The target is a DUF488 domain-containing protein from Pseudomonadota, and the sequence used here may be a single domain of it. Its binding site is a mostly helical surface, formed by an early helix, a second helix further along the chain, the C-terminal segment and the adjoining loops. The binder is an 87-residue minibinder with three helices.

Target sequence: MTVFTIGYEGLDIDAFMSLLAEHGIETVVDIRELPLSRKPGFSKKALASVLNLSGLEYVHMVALGCPKLVRDRYQEDGNWKRYTDGFLKHLKTQKAAIDELSELAASSNCALLCYEADFNFCHRSMVANAVRDACGADVEHISATDAKTASPASLRLAFA

Starting binder sequence: SEIPREIAELVEALLEALEEIERMQRRPASSRAQERLRDRIKRIRRRIKRLLKSGDLSPDSRRSLRILRYYANMAQYRIERIIAASQ

Modelled complex:
Amino acid sequence: MTVFTIGYEGLDIDAFMSLLAEHGIETVVDIRELPLSRKPGFSKKALASVLNLSGLEYVHMVALGCPKLVRDRYQEDGNWKRYTDGFLKHLKTQKAAIDELSELAASSNCALLCYEADFNFCHRSMVANAVRDACGADVEHISATDAKTASPASLRLAFA
Amino acid sequence: SEIPREIAELVEALLEALEEIERMQRRPASSRAQERLRDRIKRIRRRIKRLLKSGDLSPDSRRSLRILRYYANMAQYRIERIIAASQ
Repeated sequence: MTVFTIGYEGLDIDAFMSLLAEHGIETVVDIRELPLSRKPGFSKKALASVLNLSGLEYVHMVALGCPKLVRDRYQEDGNWKRYTDGFLKHLKTQKAAIDELSELAASSNCALLCYEADFNFCHRSMVANAVRDACGADVEHISATDAKTASPASLRLAFA
Repeated sequence: SEIPREIAELVEALLEALEEIERMQRRPASSRAQERLRDRIKRIRRRIKRLLKSGDLSPDSRRSLRILRYYANMAQYRIERIIAASQ
């Protein structure tokens, strides 16, 4: 099984939904501690609504979000190693949430949601690695550059 | 074999659905027409999901069904947006 990750930086809601569709995602697991956004469609309520209208599930796992103290310290010092150490320490106390996510990923194609485009600088990578360590899942990071349009012409070409 | 025939049928059904979506994006359609198209797309998506869960898929059939899943999921998203915009 595979657990996916996706960041919405640089995406509007239409491009985001296209990437989810391309990878066959069935459940979006929101791992933002504070699921608010000035980008239309990405605050918790709006995102859940769009996903549900399209037949996808939305789950918010706040326990897997990066704690405010860790985020605030990073905004002040820019120290990624310190951020990583802080978040991994938090994650060690979240075994129940990792187990819940692992069970969900076993029954559904899940994508972990955060903001950052680059998974290397987002806590979602550490959460995905924890799921891999817990249950042997493969990890796939969805790239914003993979977005494409699903048209009749492109479908004809795919089956030519 | 039954699977390749079902794939061909799904391709044609999905092409028709996507073409109808593009027409609706250019010109308004009745609520009834929109709902019928949404129901057709939901049925296509369910067929693809069931076939993907079957245990006897060749690699080529699995790849084809994954492509169809992508297009069907996008069709579902697009028709829901059309319906929402009409309300």

Every structure and binding outcome described here comes from computation, and none has been measured. Each step makes one mutation in the parent sequence, meaning the best design up to that point, and is judged against that parent.

The first step is L15I, in binder helix 1, where the leucine lies against target P152, L155 and R156. Modelling places L15I above the parent sequence. I15 keeps L155 and R156 but lets go of P152. Its branched shape may fit this spot better, although the contacts alone do not explain the gain. The mutation is kept.

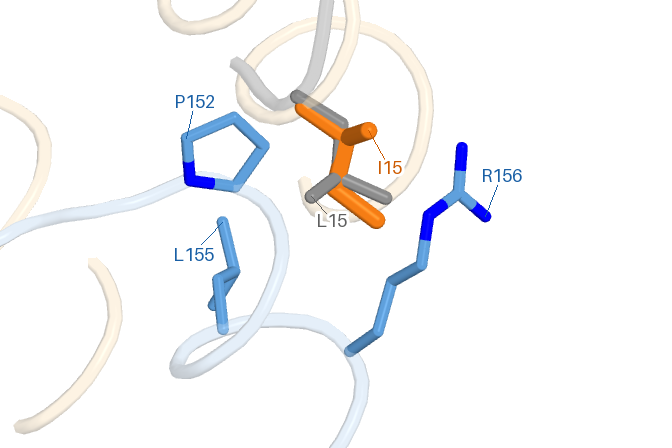
L15I beside target P152, L155 and R156, with the old side chain in gray, the new one in orange and target residues in blue. Here and below, any dashes link polar atoms that lie close in one sampled model; the description keeps to bonds found in a majority of the models.

E80A, in helix 3, replaces a glutamate that rests on target L53. With E80A in place, predicted binding rises. The alanine still touches L53, and binder Y77 picks up packing against target D14. A carboxylate beside a leucine gives up some water without gaining a partner, so a methyl group probably suits this neighbor better. E80A joins the parent sequence.

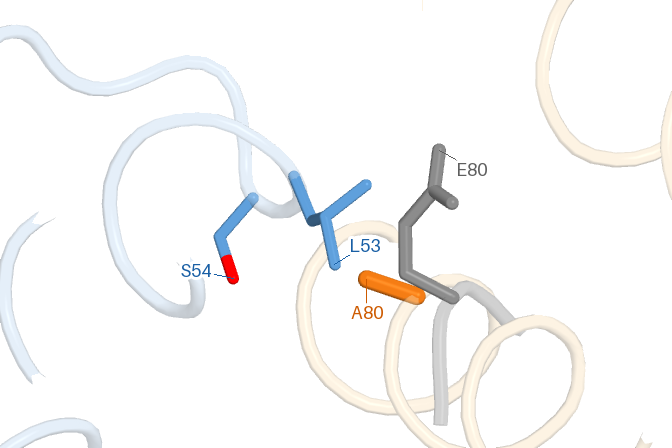
E80A with target L53 and S54.

One helical turn along, A84L changes an alanine that only grazes target L53. The modelled effect is a tighter hold on the target. L84 now sits properly against L53, and the longer side chain likely buries nonpolar surface that alanine could not reach. This mutation is carried forward.

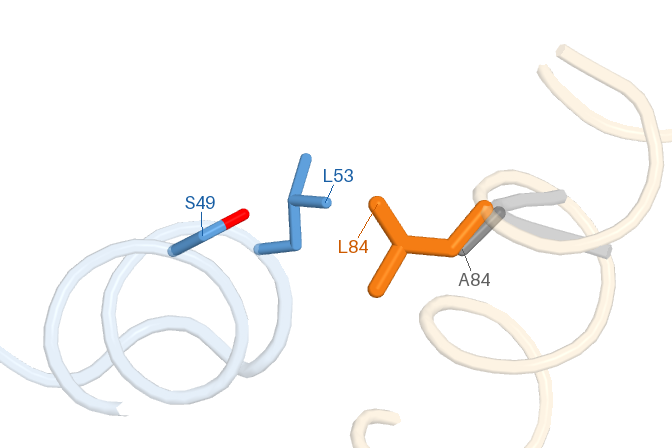
A84L with target S49 and L53.

L68M alters a helix 3 leucine that meets target F159. In the prediction, the change seems to hurt. Methionine touches the same phenylalanine, so no lost partner accounts for the result. The compact, branched leucine may simply fit the ring better than a longer, more flexible chain. L68 stays.

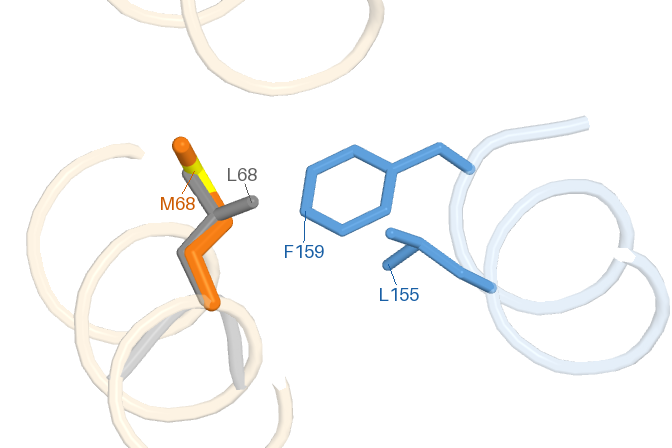
L68M with target L155 and F159.

Y70F removes the hydroxyl from a helix 3 tyrosine that lies over target A21 and E22 and hydrogen bonds to target S18 and the backbone of K148. On this prediction, Y70F would make binding stronger. The ring keeps A21 and E22 and now leans against K148, while the hydrogen bonds disappear. A hydroxyl must shed water to bond at an interface, and here the bonds may not repay that cost. The parent sequence takes F70.

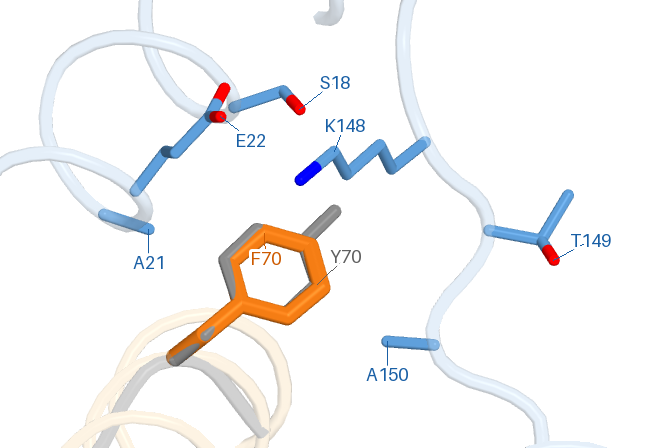
Y70F with target S18, A21, E22 and K148.

Next door, Y71L replaces a tyrosine that contacts target A150, S154 and L155 and hydrogen bonds to S154, including its backbone. Adding Y71L to the binder is expected to make binding weaker. Leucine retains A150 and L155 but loses S154 entirely. New contacts from binder L18 to target A150 and S151, and from binder A80 to target S54, do not compensate. Leucine probably fills this space less well than a broad ring, though this step removes ring and hydroxyl together. Y71 is retained.

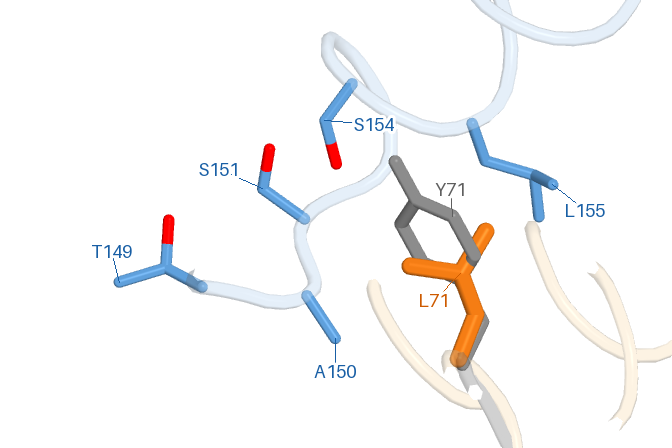
Y71L with target A150, S151, S154 and L155.

L14Y enlarges a helix 1 residue that touches target L155. The computed comparison puts L14Y below the parent sequence. Tyrosine still reaches L155, but the surrounding contacts shift. Binder I15 loses target L155, and binder E19 loses both target P152 and its salt bridge to R156. In exchange, binder E12 pairs with R156, binder I7 meets target F159, and binder Y71 bonds to the backbone of target S151. The bulky ring seems to push helix 1 into a less favorable position, and the mutation is dropped.

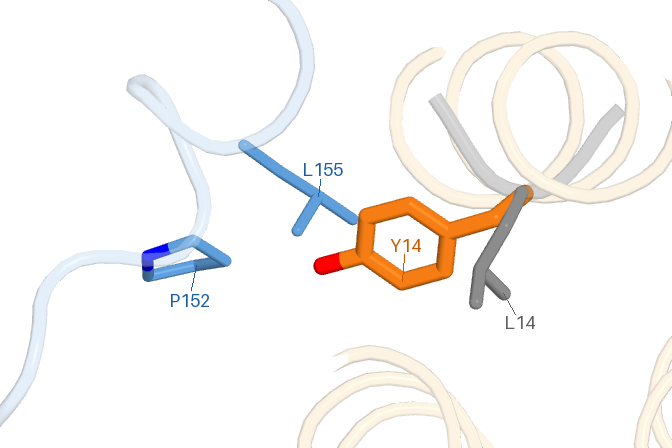
L14Y with target P152 and L155.

A80N returns to the alanine that rests on target L53. With A80N in place, predicted binding falls steeply. Asparagine keeps the contact and even adds a hydrogen bond to the L53 backbone. The likely problem is that a larger, polar group is crowded against a nonpolar side chain, at a cost the new bond cannot cover. A80 remains.

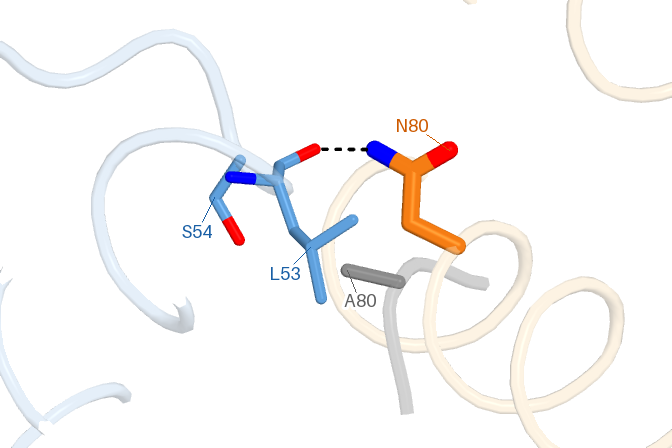
A80N with target L53 and S54.

A80E swaps that same alanine, beside target L53, for the original glutamate. The computed hold on the target is looser. E80 touches L53 without forming a polar bond, which agrees with the earlier E80A step. Alanine outperforms both polar residues, although the contacts do not show why asparagine fares worse than glutamate. The parent sequence is unchanged.

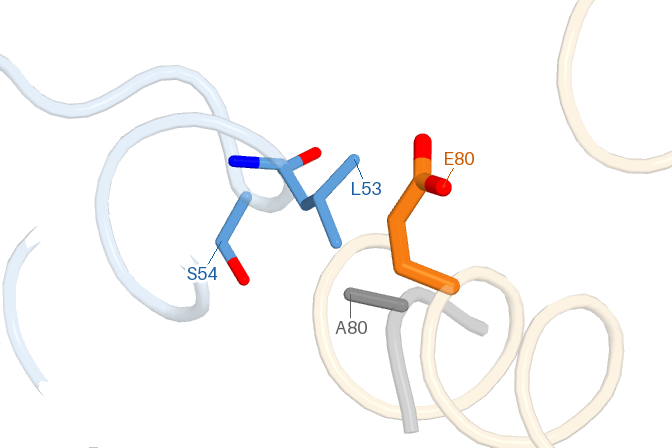
A80E with target L53 and S54.

L68W puts tryptophan in place of the leucine that meets target F159. In the model, this change seems to hurt badly. W68 reaches target L155 as well as F159, and binder A80 gains target S54. However, binder L14 loses L155, and binder S64 and I67 both lose F159. The large ring apparently displaces its neighbors. Together with L68M, this suggests a space closely matched to leucine, which is kept.

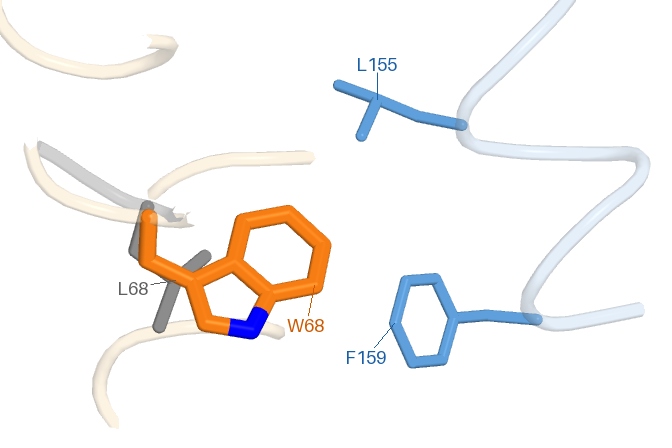
L68W with target L155 and F159.

Q76M changes a helix 3 glutamine that lies against target S54. The prediction is that Q76M would strengthen binding. Methionine keeps the S54 contact, and binder R38, in helix 2, now touches target L53 and hydrogen bonds to the backbones of N52 and L53. A nonpolar chain of similar length may be easier to bury here and may help helix 2 settle against the target. M76 enters the parent sequence.

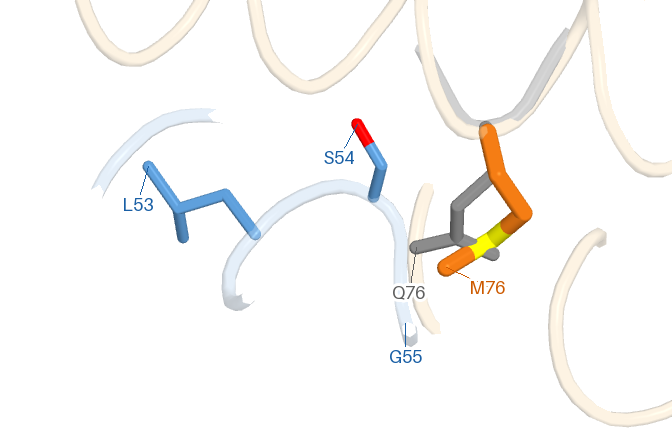
Q76M with target L53, S54 and G55.

K49I replaces a helix 2 lysine that forms a salt bridge with target E26. Adding K49I should, by the model, make little difference to binding. Isoleucine only brushes E26, and binder R45 loses its contact with target G55 and its hydrogen bond to the S54 backbone. These polar interactions may add little net strength, as is common where water competes for them. K49 is left in place.

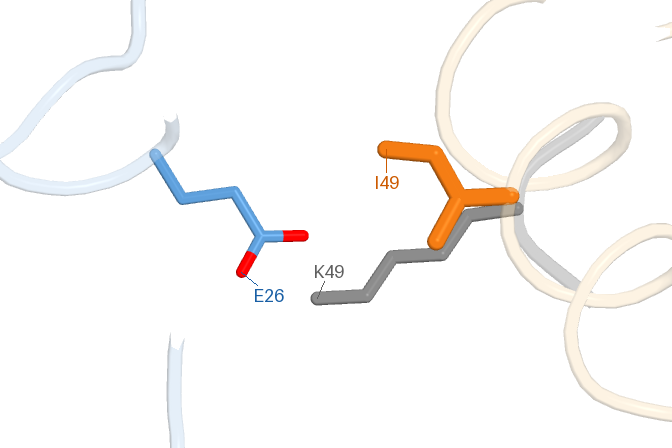
K49I with target E26.

L84I alters the leucine that by now contacts both target V50 and L53. Modelling places L84I about level with the parent sequence. Isoleucine reaches the same residues, so this position seems to need nonpolar bulk without being particular about branching. With no clear gain, L84 stays.

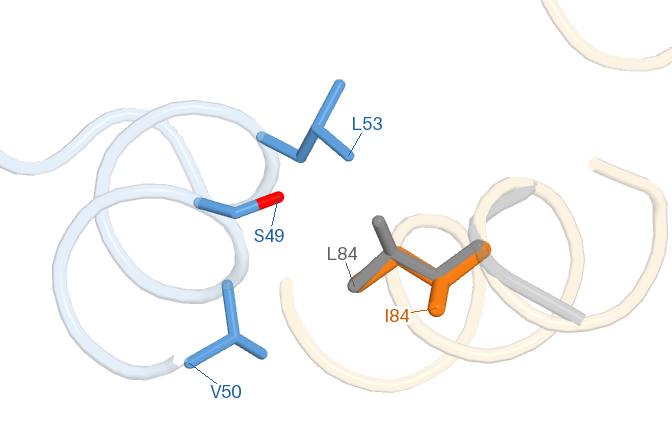
L84I with target S49, V50 and L53.

R27D reverses the charge of a binder loop residue that has no lasting contact with the target. With R27D in place, predicted binding stays roughly level. Aspartate makes no regular contact either, although binder L18 gains target A150. The position is probably too far from the interface for its charge to matter, and the mutation is not adopted.

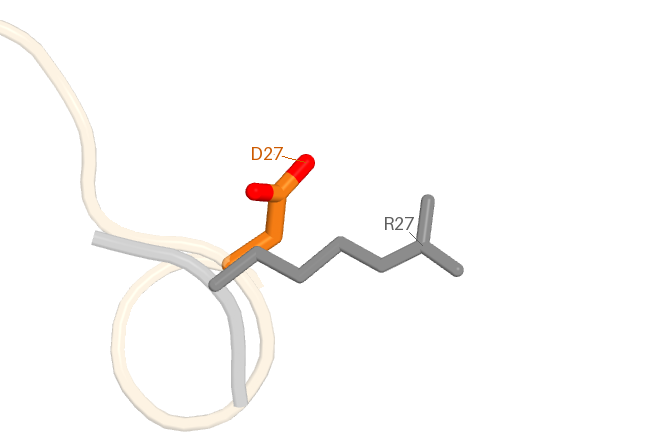
R27D, with no target residue close enough to be drawn.

R36A trims a helix 2 arginine that does not consistently touch the target. The modelled hold is neither appreciably tighter nor looser. Alanine also stays clear of the target, so there seems to be no interaction here to gain or lose. The parent sequence keeps R36.

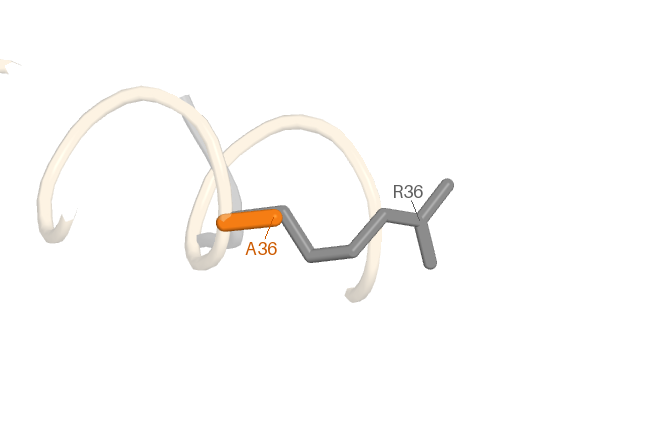
R36A, with no target residue near enough to show.

V11K places a lysine in helix 1, where valine contacts target F159. In the prediction, the change seems to do little. K11 keeps F159, extends to target L155 and R156, and hydrogen bonds to the R156 backbone. Its hydrocarbon stem can stand in for valine, while the extra contacts may be offset by bringing a positive charge near an arginine. V11 is retained.

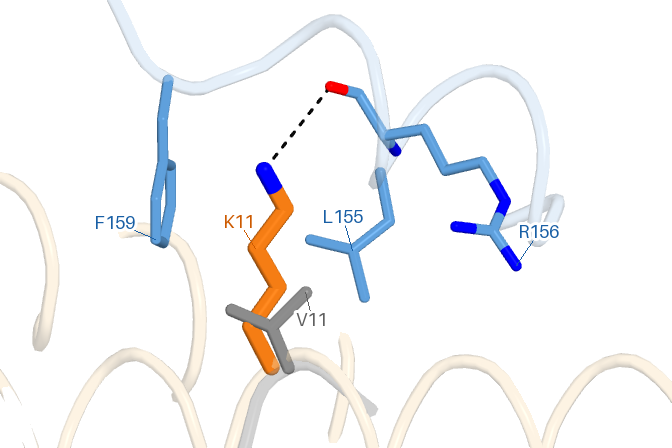
V11K with target L155, R156 and F159.

N73I replaces a helix 3 asparagine that touches target A21 and hydrogen bonds to its backbone. On this prediction, binding would be much the same. Isoleucine keeps the A21 contact without the bond. Binder Y71 gains a hydrogen bond to the target L155 backbone, while binder A80 loses target S54. Nonpolar contact plausibly substitutes for the polar one in an even trade, and N73 stays.

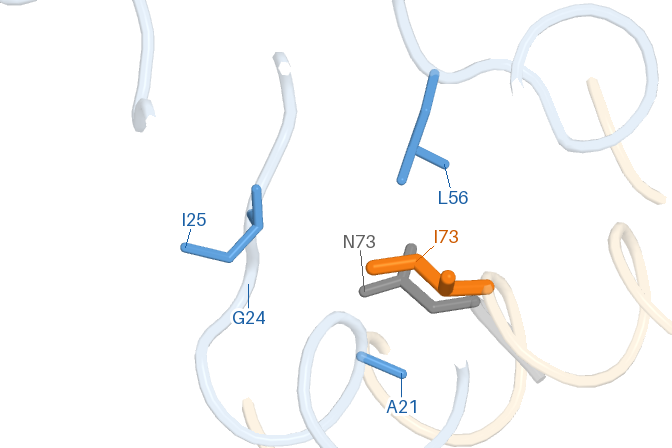
N73I with target A21, G24, I25 and L56.

Y71F takes the hydroxyl from the tyrosine that contacts target A150, S154 and L155 and hydrogen bonds to S154. Adding Y71F is expected to leave binding about the same. Phenylalanine loses the hydrogen bonds but keeps the packing, including S154, and binder L18 gains target L155. Since leucine does worse here, the ring appears to matter more than the hydroxyl. The parent sequence keeps Y71.

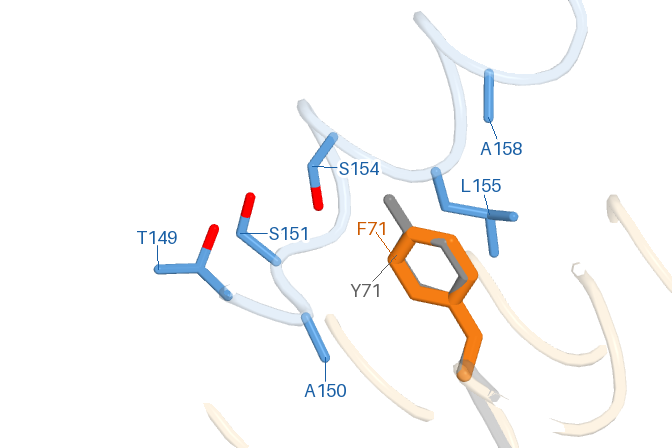
Y71F with target A150, S154, L155 and A158.

The best design overall carries L15I, Y70F, Q76M, E80A and A84L. It is predicted to bind far better than the starting design, and its interface is modelled with confidence.

Final binder sequence: SEIPREIAELVEALIEALEEIERMQRRPASSRAQERLRDRIKRIRRRIKRLLKSGDLSPDSRRSLRILRFYANMAMYRIARIILASQ

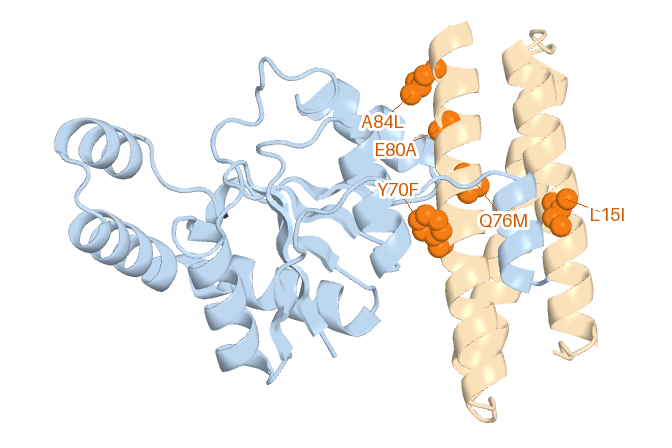
The whole final complex, with the target in pale blue, the binder in pale orange and side chains that differ from the start as orange spheres.

Against this target, the predictions favor well-fitted nonpolar side chains, chiefly along binder helix 3. At the patch formed by target V50, L53 and S54, they favor methionine at binder position 76, a small alanine at 80, and leucine or isoleucine at 84. Over target A21 and E22, they prefer phenylalanine to tyrosine at binder position 70. Against the target's C-terminal segment, from A150 to F159, they favor an aromatic ring at binder position 71, leucine at 14 and 68, and isoleucine at 15.

Polar contacts surround this packing in the model. Binder Y77 and R81 engage target D14, binder R78 bonds to the target A150 backbone, and binder E19 pairs with target R156, though none of these positions is tested by mutation. The polar bonds at binder positions 49, 71 and 73 can each be given up with little predicted change.

The predictions disfavor asparagine or glutamate at binder position 80, bulky aromatics at 14 and 68, methionine at 68 and leucine at 71. In these models, a side chain that fits its place counts for more than one that adds a hydrogen bond.